# Nanobody variants against a putative Se/S carrier protein-like domain

The target is a putative Se/S carrier protein-like domain-containing protein from Acetoanaerobium.

Target sequence: MYVISFASTHHAMFAEQMLKKADIKIMVIPTPRQIDKSCGISIKFNGTLMDKVIEVMEKYNIDVKGIFEIMPDLSVVVHYPK

Starting nanobody, numbered sequentially: QLQLVESGGGLVQAGGSLRLSCTASGYSGAMGWFRQGPGKEREFVASIYAIKGTTNYADSVKGRFTISRDNAKNTLYLQMNSLKSEDTAVYYCAAVSPLRPVTLTSPDDVAYWGKGTRVTVSS

Predicted structure:
């Protein structure tokens, strides 16, 4: 499962708006407990969309706290920050 | 509140190298370097985007300057090689506002400036 966490709810909501405007399939979810130091909502997306999602975050200077892959065993792979 | 603190400026001979640093506590967005030479307008040098680290350079510095970023230290770098007298300027660290389309290629795009660090290239 791929998840983006944000600096604030405001950044998360703006990210949702911009991703939907770009026709990128996403889901707003409660932030998984495995992810530290982020706001209460996050965006779930399919990992094949990673490059497109990053493009939108960069285009609008959205303050992304992290991009994570949560494995079936609930372990976490950190894709950002490196 | 965001503060940008530059360091690493100084006097260097033509053909030499210098590395500038800029610290930006708590900011993770796009950043860049601008410069203002004697009697000139402030001009774009290089920029780096936050996540993938995509870089852009002014034509005058391509191949000689390298912008990079250490997210763990919240530090932006500019490695300047093969320096020329034309590179003499005050160099400014720059950041843009969040939640705005980013086109960090003009001084008008910049929301936050550092105080600048002077680079002098002598023959």
């Amino acid at each position: 499962m791929y998840v983006i966490s944000f600096a604030s709810t405001h950044h998360a909501m703006f990210a949702e708006q911009m991703l939907k405007k770009a026709d990128i399939k996403i889901m707003v979810i409660p932030t998984p407990r495995q992810i530290d130091k982020s706001c209460g909502i996050s965006i779930k997306f399919n990992g094949t969309l990673m490059d497109k999602v990053i493009e939108v975050m960069e285009k609008y200077n959205i303050d992304v706290k992290g991009i994570f892959e949560i494995m079936p065993d609930l372990s976490v792979v950190v894709h950002y920050p490196k | 509140q965001l503060q940008l603190v530059e360091s690493g400026g100084g006097l260097v001979q033509a053909g030499g190298s210098l590395r500038l640093s800029c610290t930006a506590s708590g900011y993770s967005g796009a950043m860049g370097w601008f410069r203002q030479g004697p009697g000139k307008e402030r001009e774009f040098v290089a920029s780096i985007y936050a996540i993938k680290g995509t870089t852009n350079y002014a034509d005058s510095v391509k191949g000689r300057f390298t912008i990079s970023r250490d997210n763990a230290k919240n530090t932006l770098y500019l490695q300047m090689n093969s320096l020329k007298s034309e590179d003499t300027a005050v160099y400014y660290c720059a950041a843009v506002s969040p939640l705005r389309p980013v086109t960090l290629t003009s001084p008008d795009d910049v929301a936050y400036w550092g105080k600048g660090t002077r680079v002098t290239v002598s023959s």

All structures and outcomes here are computed predictions, and none has been confirmed by experiment.

## S97→R

What does arginine do in the binder's third loop, CDR3?

Result: The modelled interaction gets much stronger, and this variant becomes the incumbent. Both residues make a backbone hydrogen bond to target N61, and some neighboring contacts disappear, so the contacts do not explain the gain.

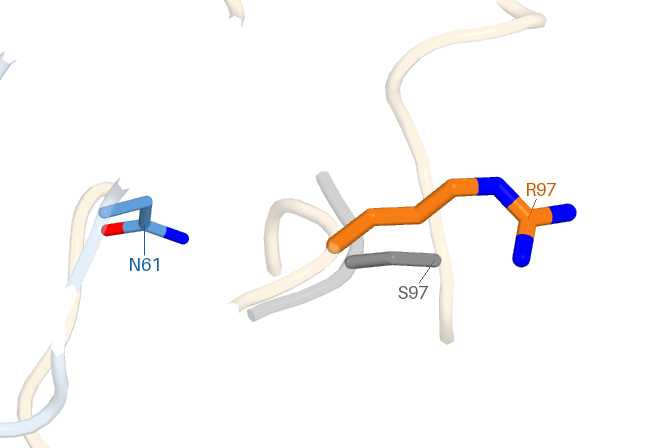
S97→R beside target N61, with the old side chain gray, the new one orange and target residues blue. Only one of the repeated predictions is pictured each time, with dashes for its possible hydrogen bonds; a bond that most other predictions lack is treated as absent in the text.

## A30→H + V96→H + R100→F + P101→W

How do aromatic rings fare in CDR1 and CDR3?

Result: They are computed to be highly unfavorable. The original residues meet target Y60 and N61, whereas the variant cannot be placed reliably. Crowding is a possible cause.

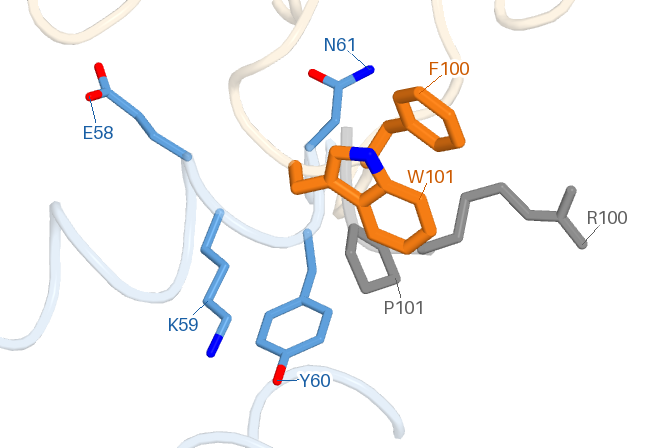
P101→W + R100→F, laid onto the earlier design's pose, near target E58, K59, Y60 and N61.

## A30→P + Y49→F + A50→P

What if CDR1 and CDR2 each gain a proline, and binder Y49 loses its hydroxyl?

Result: This is expected to hurt. Proline, which lacks an amide hydrogen, replaces position 30's backbone hydrogen bond to target N61 with packing. That may matter, though no change is isolated. Binder F49 still rests against target E58.

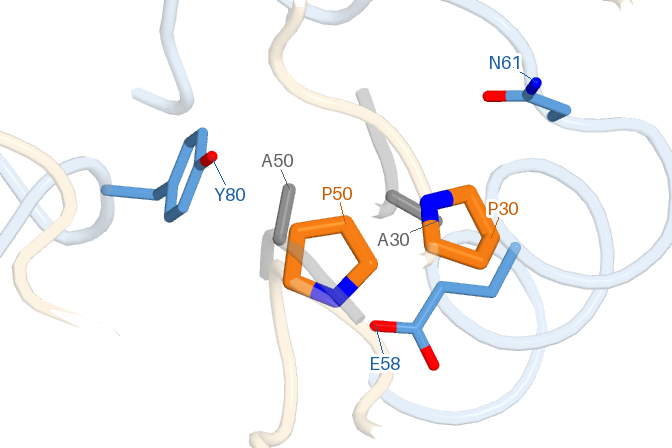
A30→P + A50→P near target E58, N61 and Y80.

## G26→N + P98→L + R100→S

What follows from asparagine in CDR1 with leucine and serine in CDR3?

Result: The combination is computed to be favorable and is carried forward. Binder L98 packs against target H11, N61 and D63, where proline had little contact. Binder S100 keeps its backbone bond to target Y60 and adds one to N61, while binder N26 only grazes target K65. Other bonds to N61 come and go, and no single change can take the credit.

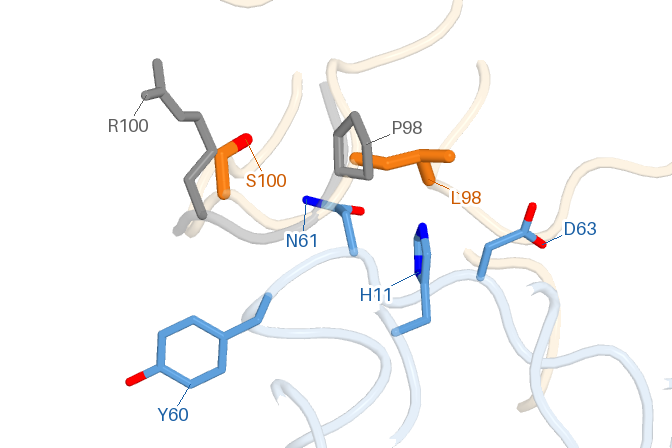
P98→L + R100→S near target H11, Y60, N61 and D63.

## G29→V + A30→L + V96→P + L98→P

How do larger aliphatic residues in CDR1 combine with prolines in CDR3?

Result: They are expected to help, giving a new incumbent. Where glycine only brushed target N61, binder V29 lies against target E58, I62 and D63, with a backbone bond to D63. Binder L30 and P96 pack against target N61, and the restored P98 against H11. Added packing or stiffer loops may contribute.

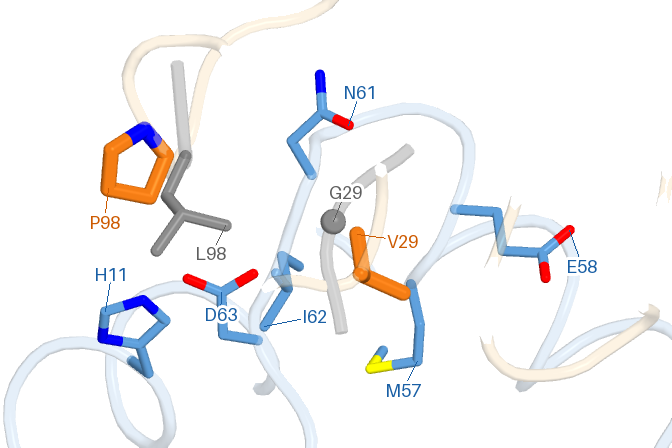
L98→P + G29→V near target H11, E58, I62 and D63.

## V29→H + Y49→F + L99→D + S100→R

What happens with two new charges in CDR3, plus histidine and phenylalanine in the other loops?

Result: The modelled interaction gets far weaker, with no dependable arrangement of the complex. In the incumbent, binder L99 nestles among target H10, H11, F14 and I62. Burying a carboxylate there is probably costly, although the other changes may share the blame.

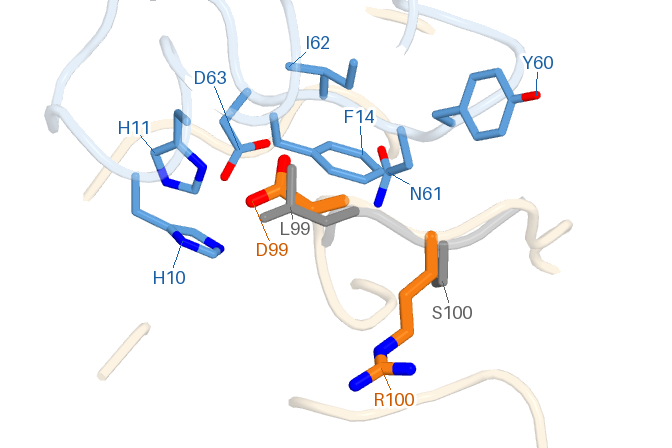
L99→D + S100→R with target H10, H11, F14, Y60 and I62.

## V29→N + A50→P + L99→D + V102→L

How does that aspartate fare in different company?

Result: This set is expected to hurt badly. Binder D99 loses leucine's packing and its backbone bonds to target Y60 and N61. New hydrogen bonds from binder N29 to target E58 and N61, and packing by binder P50 and L102, apparently cannot compensate.

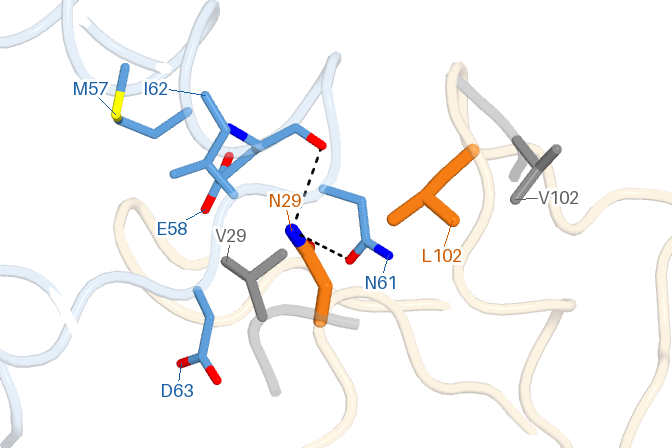
V29→N + V102→L near target E58, N61, I62 and D63.

## R97→Y

What does tyrosine do in place of the CDR3 arginine?

Result: It is computed to be unfavorable. Both residues only skim target N61, so direct contacts leave the preference for arginine unexplained.

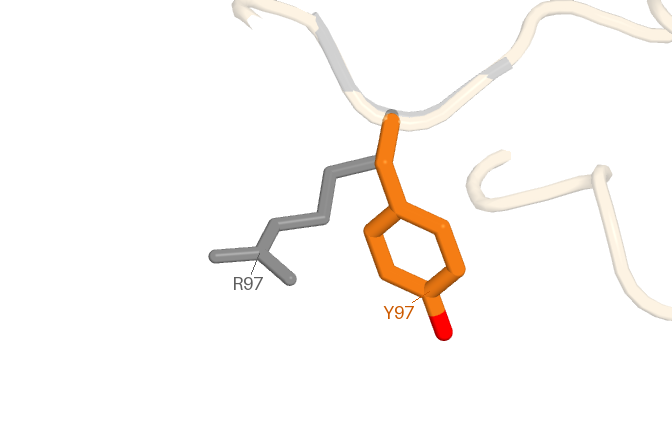
R97→Y, with no target residue close enough to draw.

## V29→G

What if binder position 29 returns to glycine?

Result: The modelled interaction is essentially unchanged, and the incumbent stays. Valine's contacts with target E58, I62 and D63 largely vanish, but binder S28 regains a hydrogen bond to D63, perhaps offsetting the loss.

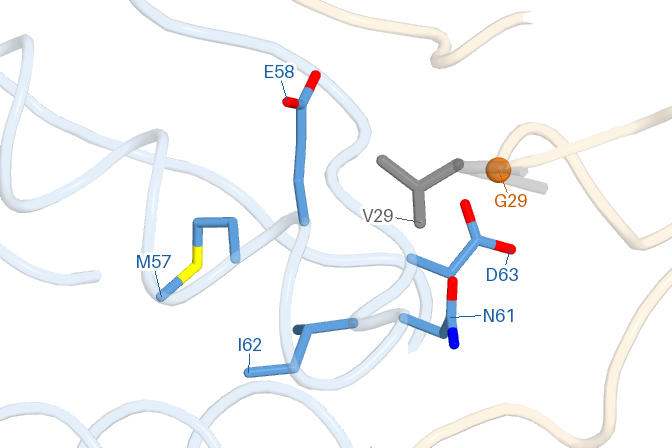
V29→G near target E58, I62 and D63.

## Y27→F + S28→G + P98→A + S100→G

What comes of trimming side chains in CDR1 and CDR3?

Result: The computed effect is strongly unfavorable. Binder position 27 loses its packing against target A7 and K65, and position 98 against target H11. Binder G100 keeps the backbone bond to target Y60 but not to N61. Floppier loops may add to the cost.

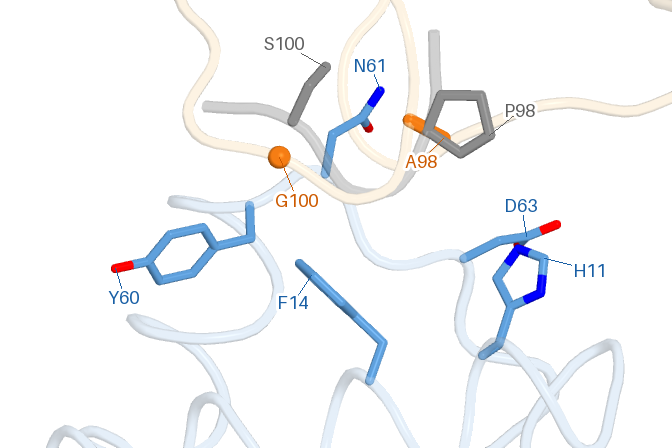
S100→G + P98→A near target H11, Y60 and N61.

## A50→Y + I51→L + P96→Y

How does the interface respond to two tyrosines and a differently branched residue 51?

Result: The modelled interaction weakens sharply. Binder Y50 reaches target K65 and P81, but binder L51 loses isoleucine's contacts with target I54 and E58, and binder K52 also lets go of E58. The extra bulk may push CDR2 off this helix.

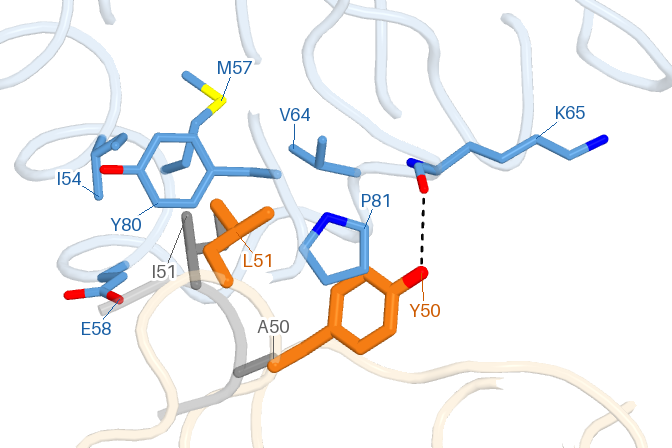
I51→L + A50→Y near target I54, E58, K65, Y80 and P81.

## Y49→N

What if a small amide replaces this CDR2 ring?

Result: This single change is expected to hurt greatly. Asparagine still touches target E58, but binder I51 loses its backbone bond to E58, and binder N71 leaves target Y80. Tyrosine may therefore brace the surrounding loop.

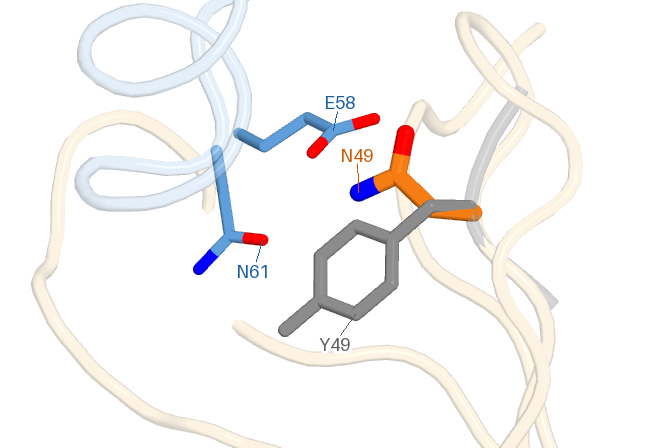
Y49→N near target E58 and N61.

## L99→F

How does phenylalanine compare with leucine in CDR3?

Result: The modelled interaction gets weaker. The ring keeps leucine's partners, including target H10, H11 and F14, yet binder V29, P98 and V102 lose contacts with target I62, H11 and N61, respectively. The larger side chain may fit at its neighbors' expense.

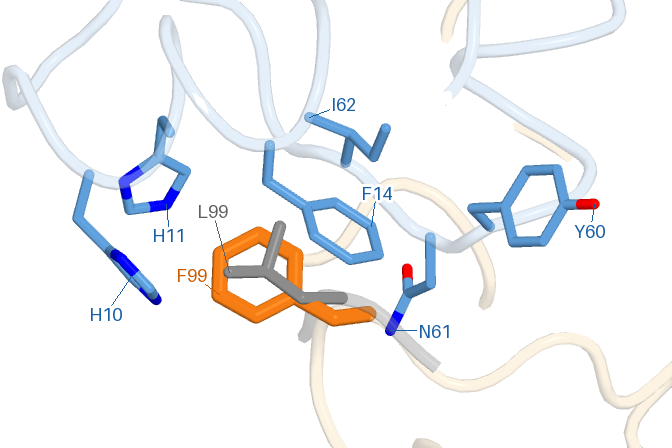
L99→F among target H10, H11, F14 and I62.

## S28→G

What does removing this CDR1 side chain do on its own?

Result: It is computed to be unfavorable. Neither residue has much contact with target D63, but binder V29 and P98 slip off target I62 and H11. Glycine's flexibility may unsettle the loop.

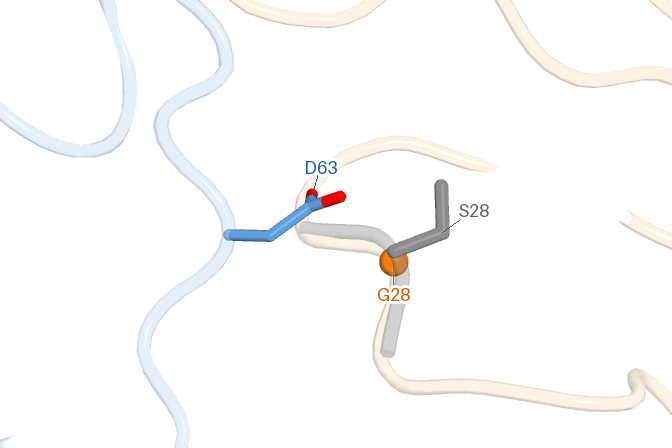
S28→G beside target D63.

## Y27→F + V29→N + K52→R + L99→G

What happens when glycine at binder position 99 accompanies changes in both other loops?

Result: A much weaker interaction is predicted. Binder G99 retains the backbone bonds to target Y60 and N61 but vacates the patch around target F14. Binder R52 gains a salt bridge to target D51, while binder F27 and N29 shift partners. The missing leucine is a plausible, unisolated cause.

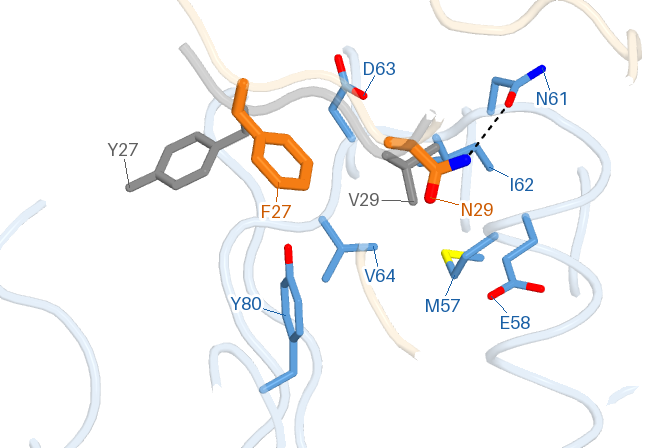
V29→N + Y27→F near target N61, I62, D63 and Y80.

## Y27→I + L30→I + I51→V

How do these beta-branched residues fare in CDR1 and CDR2?

Result: Together they are expected to hurt. Binder I27 and I30 scarcely reach target K65 and N61. The shorter V51 keeps target I54 and Y80 but loses V64 and the backbone bond to E58, suggesting a looser fit.

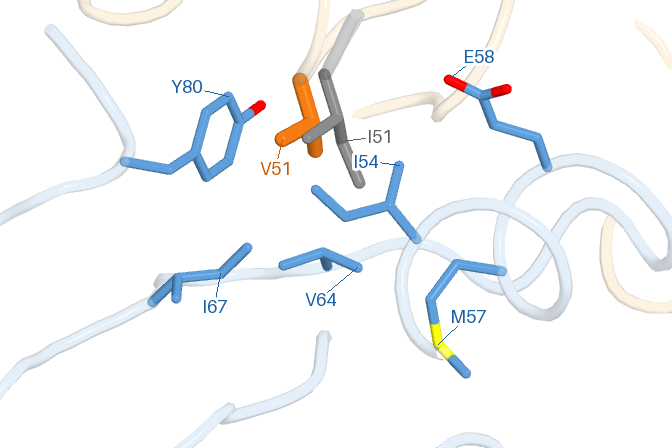
I51→V near target I54, E58, V64 and Y80.

## Y27→F + I51→L + K52→R

What about conservative swaps in the same loops?

Result: They are computed to be unfavorable. Binder R52 forms a salt bridge with target E58, but binder F27 gives up target A7 and K65, and binder L51 gives up target V64. Lost packing may outweigh the charge pairing.

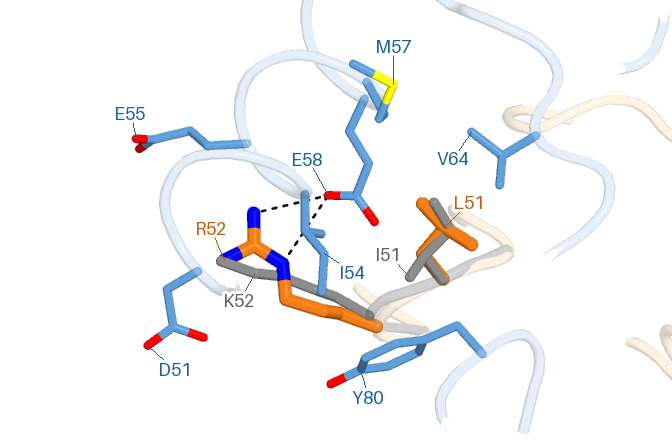
I51→L + K52→R near target I54, E58, V64 and Y80.

## The final design and what the predictions favor

The best design carries G26→N + G29→V + A30→L + V96→P + S97→R + R100→S, and its modelled interaction is much stronger than that of the start.

Final sequence: QLQLVESGGGLVQAGGSLRLSCTASNYSVLMGWFRQGPGKEREFVASIYAIKGTTNYADSVKGRFTISRDNAKNTLYLQMNSLKSEDTAVYYCAAPRPLSPVTLTSPDDVAYWGKGTRVTVSS

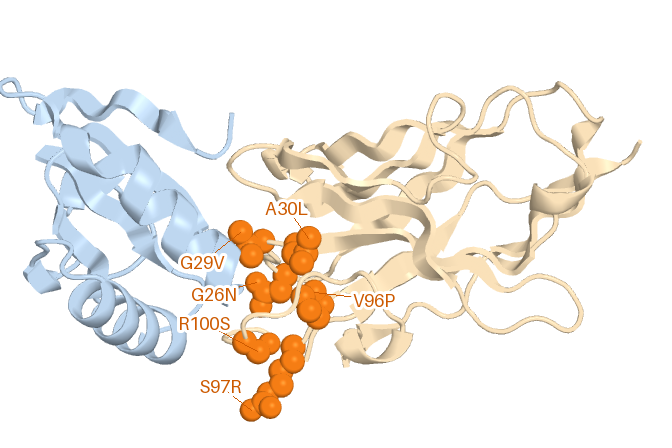
The final complex, with the target pale blue, the binder pale orange and side chains that differ from the start as orange spheres.

In CDR3, the predictions favor leucine at 99 against target H10, H11, F14 and I62, with the nearby backbone bonded to target Y60 and N61. They prefer arginine at 97 to serine or tyrosine, despite its scant contact.

In CDR2, they favor tyrosine at 49 against target E58. Grouped changes also point toward keeping binder I51 and K52 beside target I54 and E58, and CDR1's Y27 against target A7 and K65. Binder position 29 accepts valine or glycine.

The predictions argue against glycine at 28, asparagine at 49 and phenylalanine at 99. From combinations only, they also disfavor aspartate or glycine at 99 and added rings around target Y60 and N61. No variant that gains a salt bridge while losing packing beats the incumbent.